Side-chain choices in a minibinder against Fumarase D

The site on Fumarase D from Edwardsiella poses a problem of mixed chemistry. Its largely helical surface sets hydrophobic side chains beside amides and acids, so a binder must cover the greasy parts without leaving polar groups stranded away from water. All structures and binding effects described here are model predictions, and experiments might show something different.

Target sequence: MKDALLFNEACQLIGLAVIRLHQHGLEVNSGNILAHLQAHASMAEHELRQKQIAETAIDILGDL

Starting minibinder, 88 residues: MSLKDLSKKEQIDVYKKLRTAIKEERADIAKDIFLLFADDYDEDEPYANPASIAAFYVGASLFPNSPQAKETIEILLEEINESIEELQ

Folding the sequences together gives this model.
């Protein structure tokens, strides 16, 4: 079970993804949010905390 | 734009608008507030400014039945109230 701080950071990342999709004129749906989160995780490859946050966001998104 | 470019009265009004948007479940308004103050966004200080709070709310709003998301939203409202008090 992921801790409360990790959940909060994941929510913030999901919110940013939604907003960035809107800015780029892309449809806001689970697939596009997932793609955005996966790209973010790749950019944070060597930062364990940021990778954990992105993975938590992906897991939470799967519960939609 | 940056929140610090506004008068204290205007800063309070931004926080009040964000608080109302959250209470009324208007994530579209929260998104607009984020976009206006996007330069203030700070991933390391999620409660420090309206843009950071707005991103947090937009994400949490996707999970309306999650107890963790409901708790997060309550914390965001408390942080907004505290920010307003500090500006007064």
């Amino acid at each position: 079970m992921k801790d409360a701080l990790l959940f909060n950071e994941a929510c913030q990342l999901i919110g940013l993804a939604v907003i960035r999709l809107h800015q780029h004129g892309l449809e806001v749906n689970s697939g596009n949010i997932l793609a955005h989160l996966q790209a973010h995780a790749s950019m944070a490859e060597h930062e364990l905390r940021q990778k954990q946050i992105a993975e938590t966001a992906i897991d939470i998104l799967g519960d939609l | 734009m940056s929140l610090k470019d506004l008068s204290k009265k205007e800063q309070i009004d931004v926080y009040k608008k964000l608080r109302t948007a959250i209470k009324e479940e208007r994530a579209d308004i929260a998104k607009d507030i984020f976009l206006l103050f996007a330069d203030d966004y700070d991933e390391d200080e999620p409660y420090a400014n309206p843009a950071s709070i707005a991103a947090f709310y937009v994400g949490a709003s996707l999970f309306p039945n999650s107890p963790q998301a409901k708790e997060t939203i309550e914390i965001l409202l408390e942080e907004i109230n505290e920010s307003i008090e500090e500006l007064q």

Each trial makes one substitution in the current lead, the best binder so far. Residues belong to the binder unless marked as the target's.

1. Problem: Gly59, in helix 3, grazes target Cys11, Ile14 and Gly15. Is the G59I variant predicted to hold the target as well as the starting design? Solution: No, it holds on less well, and the starting design remains the current lead. The variant cannot be placed reliably on the target. A branched side chain probably lacks room where the helices approach so closely.

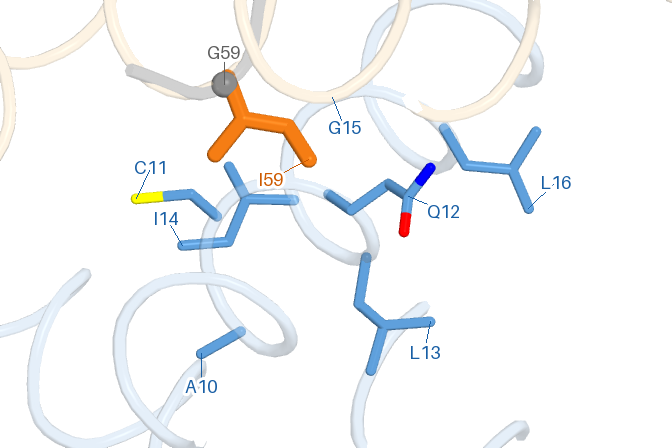
G59I laid onto the earlier design's pose, with the old side chain gray, the new one orange and target residues, including Cys11, Ile14 and Gly15, blue. Only one of the repeated predictions is pictured each time, with dashes for its possible hydrogen bonds; the discussion ignores those that don't recur across predictions.

2. Problem: Glu45, in a loop, makes no lasting contact with the target. What is the expected effect of E45N on binding? Solution: It is expected to enhance binding greatly, and E45N is carried forward. Asn45 only brushes target Gln12, but Asp42 gains a backbone hydrogen bond to that residue. Asp44 gains a hydrogen bond to target Gln50, while also nearing the like-charged target Glu9. The shorter side chain may let the whole loop settle against the target.

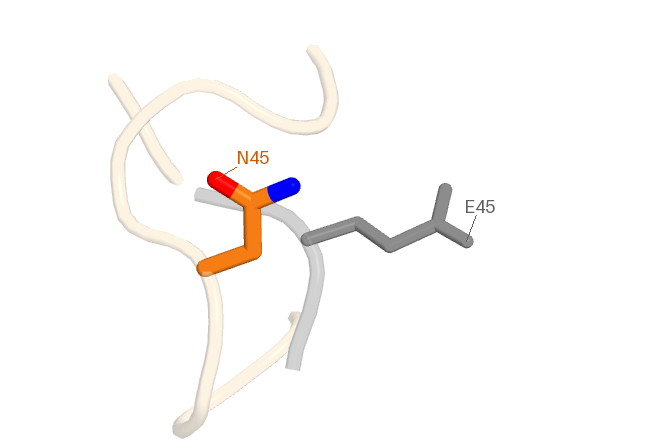
E45N, with no target residue near enough to be drawn.

3. Problem: Loop residue Phe63 rests against target Ile14, Ile60, Leu61 and Leu64. True or false: relative to the current lead, F63S is predicted to favor binding. Solution: False; it strongly disfavors binding and is set aside. No dependable bound arrangement emerges. Small, polar serine presumably cannot cover this hydrophobic patch.

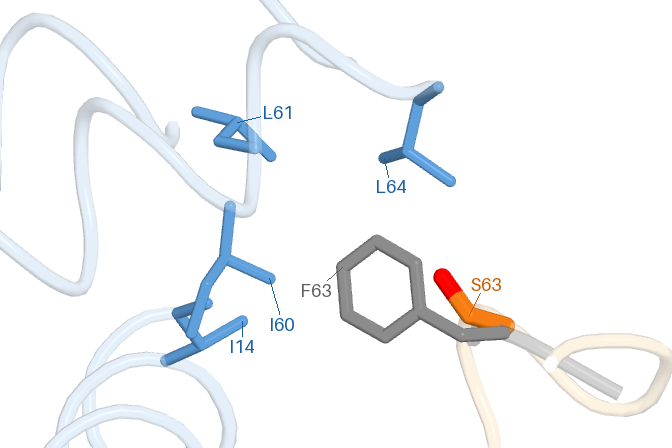
F63S laid onto the earlier design's pose, beside target Ile14, Ile60, Leu61 and Leu64.

4. Problem: Loop residue Asp44 hydrogen-bonds to target Gln50 and lies close to target Glu9. If D44N is introduced, is binding predicted to drop? Solution: No, it is predicted to rise, and D44N joins the current lead. Asn44 keeps the hydrogen bond without the negative charge, which likely relieves repulsion from target Glu9.

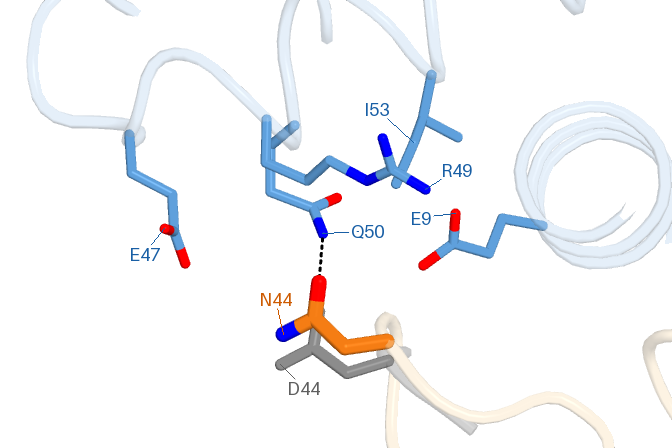
D44N, with target residues including Glu9, Glu47 and Gln50.

5. Problem: Loop residue Asn45 lightly touches target Gln12. In which direction does N45E push predicted binding? Solution: Sharply downward, so Asn45 stays. Glu45 finds no stable partner, Asp42 loses its backbone hydrogen bond to target Gln12, and Pro46 leaves target Asn8 and Glu9. A hydrogen bond gained between Thr72 and target Asn8 does not compensate. Position 45 again seems to act through the surrounding loop.

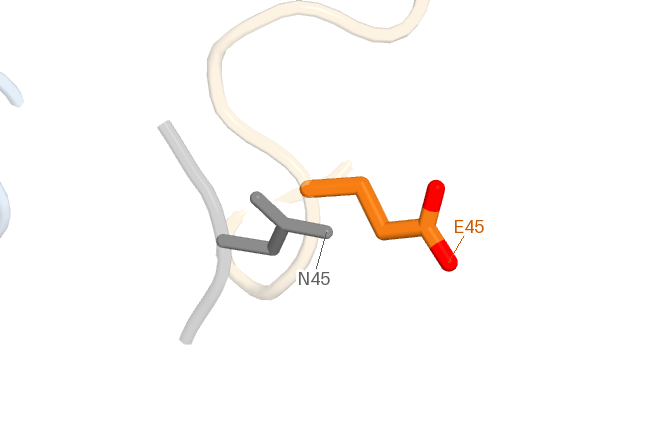
N45E, with no target residue within drawing range.

6. Problem: Phe56, in helix 3, lies against target Asn8, Cys11 and Gln12. Is the F56V variant predicted to hold on as well as the current lead? Solution: Yes, and far better, so F56V is carried forward. Val56 still meets target Asn8 and Gln12. Ser52 trades its backbone hydrogen bond to target Gln12 for a side-chain one, Glu43 gains a backbone hydrogen bond to target Gln50, and Tyr47 reaches target Leu5, although Pro46 loses some packing. Removing the bulky ring plausibly lets its neighbors seat better.

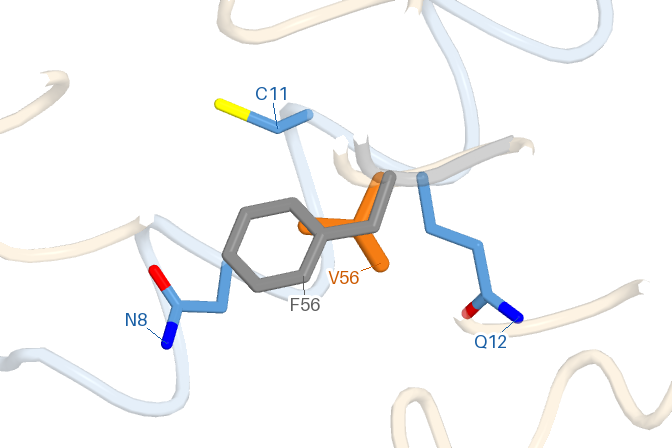
F56V, with target Asn8, Cys11 and Gln12.

7. Problem: Gln68, in helix 4, leans on target Phe7. What effect is Q68V expected to have? Solution: It is expected to diminish binding and is not kept. Val68 still touches target Phe7, and Thr72 now does too, so the contacts do not explain the loss. Valine's poor fit to helical backbones may contribute.

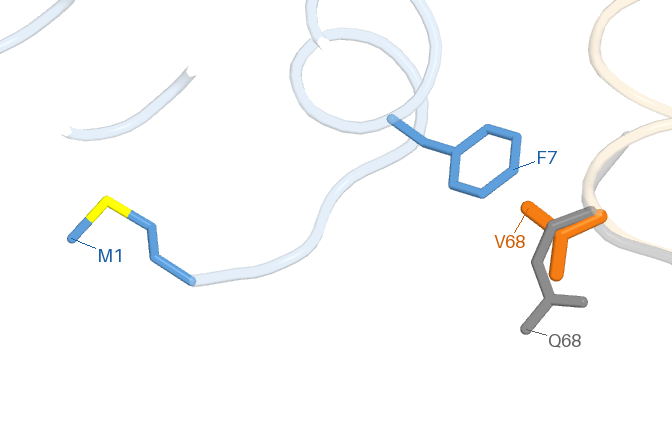
Q68V, with target Met1 and Phe7.

8. Problem: Leu62, in helix 3, contacts target Leu64. True or false: L62E would improve on the current lead's predicted binding. Solution: False; it would weaken it, and Leu62 stays. Glu62 lies against target Val18 instead. Placing a carboxylate among hydrophobic side chains probably costs it favorable contact with water.

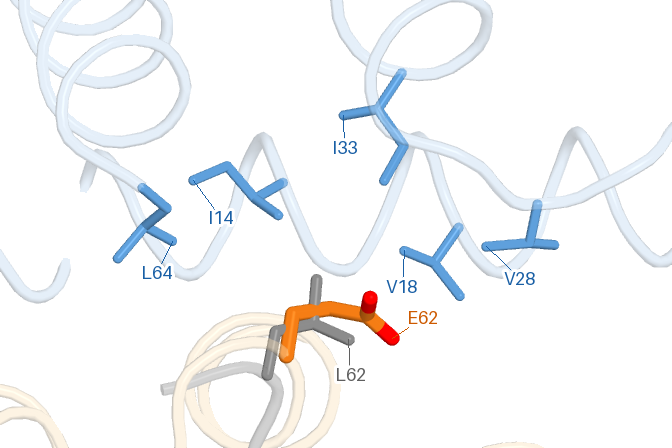
L62E, with target residues including Ile14, Val18 and Leu64.

9. Problem: Ala55, in helix 3, sits against target Gln12. Assume A55Q is introduced. Is binding predicted to drop? Solution: Yes, steeply, so Ala55 stays. Gln55 hydrogen-bonds to the backbone and side chain of target Gln12 and touches target Leu16, while Lys31 gains a hydrogen bond to target His22. However, Tyr41 loses its contact with target Gln12. Crowding at a snug position may outweigh the added bonds.

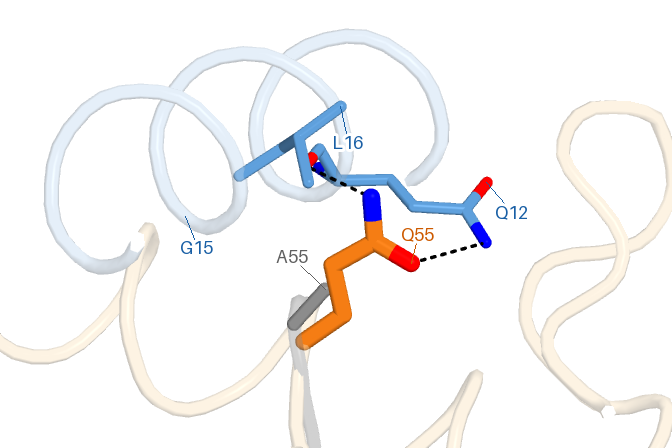
A55Q, with target Gln12, Gly15 and Leu16.

10. Problem: In the current lead, loop residue Phe63 covers target Ile14, Ile60 and Leu64. Which way does F63V push computed binding? Solution: Downward, and Phe63 is retained. Val63 reaches only target Leu64. Hydrophobic character alone seems insufficient without the size to span the patch.

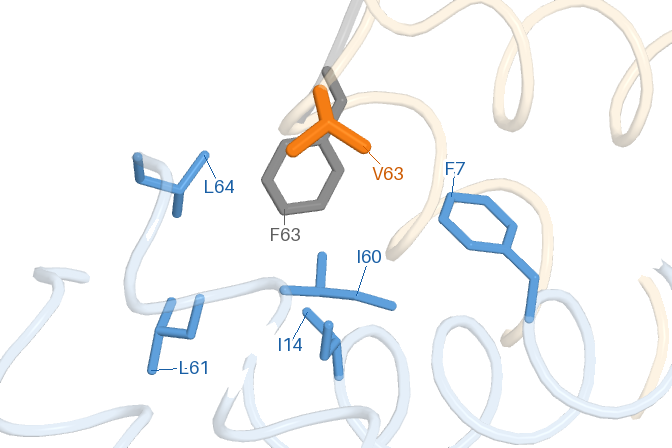
F63V, with target residues including Ile14, Ile60 and Leu64.

11. Problem: Thr72, in helix 4, nestles against target Asn8 and hydrogen-bonds to it. Is the T72K variant predicted to hold on as well as before? Solution: No, it holds on far less well and is dropped. Lys72 touches target Phe7 and Asn8 without the hydrogen bond. Glu43 loses its backbone bond to target Gln50, and Tyr47 leaves target Leu5. Threonine's short hydroxyl-bearing side chain may help align the wider interface.

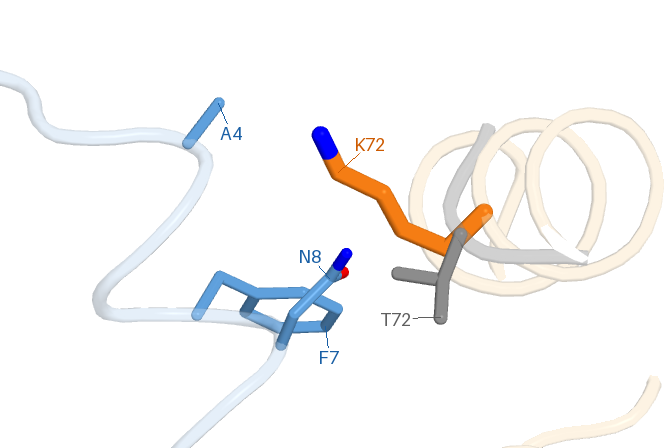
T72K, with target Ala4, Phe7 and Asn8.

12. Problem: Lys31, in helix 2, lies along target Ile19 and His22. What is the expected effect of K31R? Solution: Essentially none, so Lys31 stays. Arg31 keeps both contacts and adds a hydrogen bond to target His22. That bond may merely replace one with water, bringing little net gain.

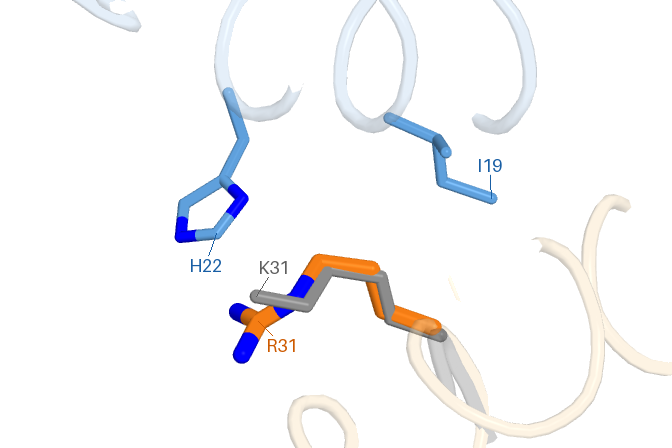
K31R, with target Ile19 and His22.

13. Problem: Gln68, in helix 4, contacts target Phe7. True or false: relative to the current lead, Q68S is predicted to favor binding. Solution: False; binding is about the same, and Gln68 stays. Ser68 still meets target Phe7, and Lys31 gains a hydrogen bond to target His22. Taken with Q68V, this suggests that polarity or an unbranched shape matters more here than length.

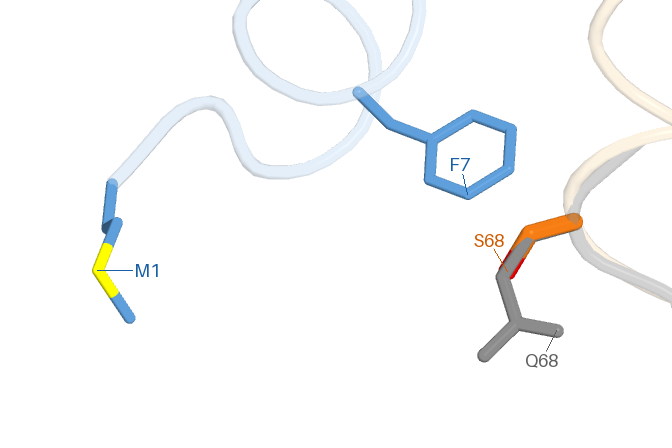
Q68S, with target Met1 and Phe7.

14. Problem: Loop residue Asn45 skims target Gln12. With N45D, is binding predicted to drop? Solution: No, it is predicted to stay about level, and the current lead is unchanged. Asp45 makes the same faint contact. Since an acid is tolerated, glutamate's drawback is more likely its length than its charge.

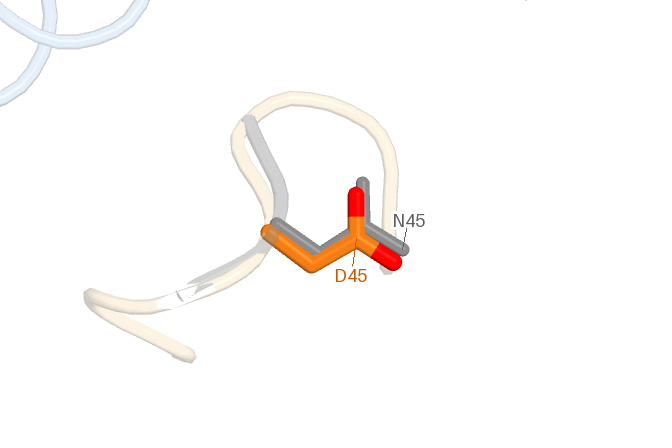
N45D, with no target residue close enough to appear.

15. Problem: Ser52, in helix 3, hydrogen-bonds to target Gln12. In which direction does S52L move predicted binding? Solution: Far downward, so Ser52 stays. Leu52 hardly reaches target Gln12, and the binder shifts on the target. Asp42 loses its backbone bond to target Gln12, and Glu43 loses both its bond and its packing with target Gln50. Replacing the hydroxyl with bulk probably dislodges the neighboring loop.

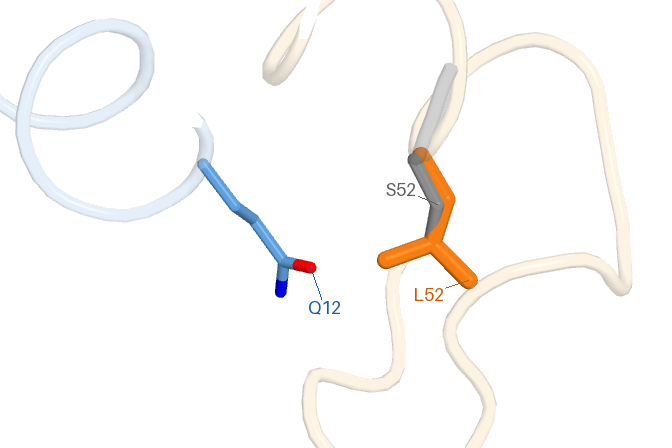
S52L, with target Gln12.

16. Problem: Ala55, in helix 3, touches target Gln12. Is the A55G variant expected to hold the target as well as before? Solution: No, it holds on less well and is not kept. Gly55 makes only glancing contact with target Cys11, Gln12 and Gly15. Losing the methyl group likely costs both packing and helix stability.

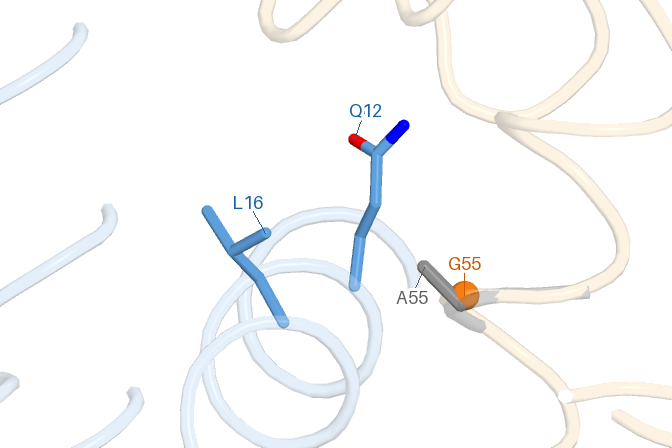
A55G, with target Gln12 and Leu16.

17. Problem: Ala69, in helix 4, abuts target Phe7. What is A69Y expected to do to binding? Solution: It is expected to have no real effect, and Ala69 stays. Tyr69 has no persistent target contact, but Tyr47 gains packing with target Asn8, Ala60 with target Cys11, and Phe63 with target Leu61. These gains may offset the loss.

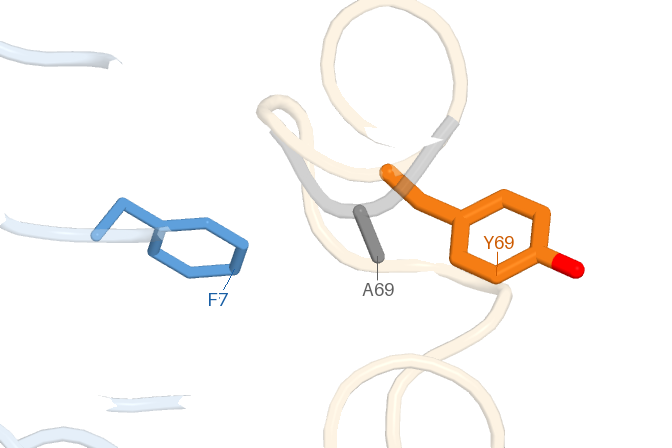
A69Y, with target Phe7.

18. Problem: The methyl group of Ala69 meets target Phe7 from helix 4. True or false: A69W is predicted to favor binding over the current lead. Solution: False; binding is practically unaffected, and the substitution is not kept. Trp69 forms no lasting target contact, and the same contacts appear elsewhere as with tyrosine. Large rings here probably point away from the interface.

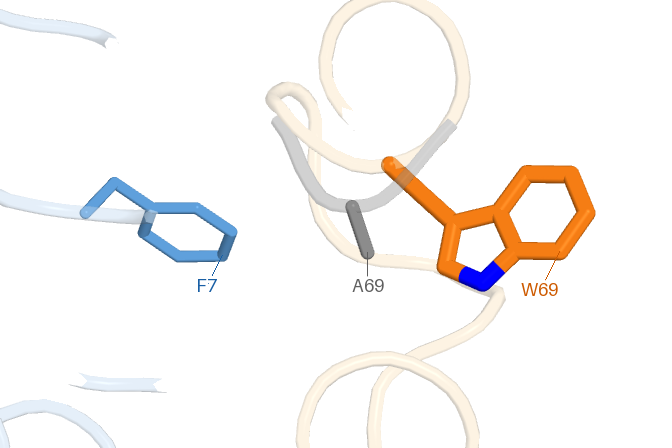
A69W, with target Phe7.

19. Problem: Thr72, in helix 4, touches and hydrogen-bonds to target Asn8. Assume T72I is introduced. Is binding predicted to drop? Solution: Yes, by a large margin, so Thr72 stays. Ile72 contacts target Phe7 and Asn8 but lacks the hydrogen bond. Pro46 and Tyr47 gain packing with target Asn8, yet the Glu43 backbone bond to target Gln50 and the Tyr47 contact with target Leu5 vanish, as with lysine. Isoleucine keeps threonine's branching, which points to the missing hydroxyl or the added bulk as the likely cause.

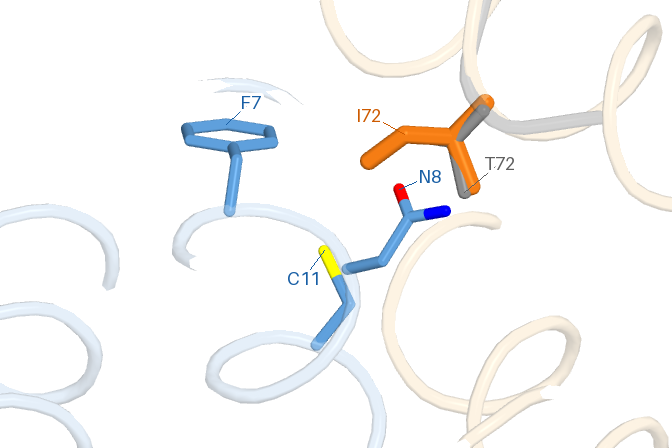
T72I, with target Phe7, Asn8 and Cys11.

The best design overall is the D44N/E45N/F56V variant from trial 6. It is predicted to bind far better than the starting design, and its interface is modelled with confidence.

Final sequence: MSLKDLSKKEQIDVYKKLRTAIKEERADIAKDIFLLFADDYDENNPYANPASIAAVYVGASLFPNSPQAKETIEILLEEINESIEELQ

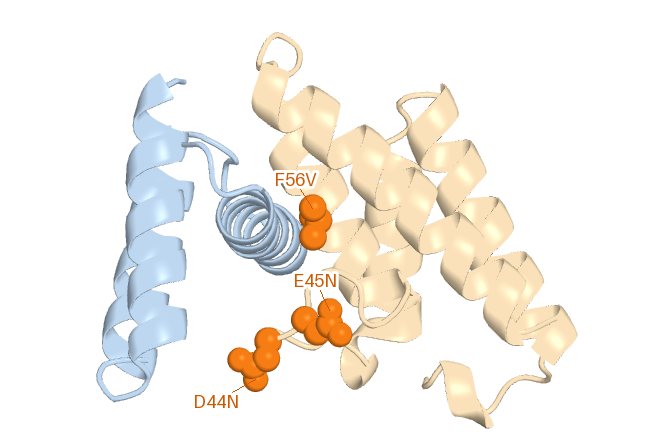
The whole final complex, with the target pale blue, the binder pale orange and the side chains that differ from the start as orange spheres.

On the hydrophobic part of this target, the predictions favor a large nonpolar side chain, Phe63, across target Ile14, Ile60 and Leu64, with leucine rather than glutamate beside it at 62. Lys31, Phe34, Leu35 and Val58 surround target Ile19 in the model, though only position 31 is varied, and it accepts arginine.

Along target Asn8 to Gly15, the predictions favor compact residues: Gly59, Val56 and Ala55, the last preferred to both a larger and a smaller replacement. They also favor small hydroxyl side chains, Ser52 for target Gln12 and Thr72 for target Asn8. The loop facing target Gln12 and Gln50 does best with neutral Asn44 and a short asparagine or aspartate at 45. Position 68 accepts glutamine or serine, and 69 tolerates large rings.

The predictions argue against bulk at 52, 55, 56, 59 or 72, a small residue at 63, an acid near target Glu9, glutamate at 45 and valine at 68. Overall, they favor side chains that preserve their neighbors' fit over those that simply add contacts of their own.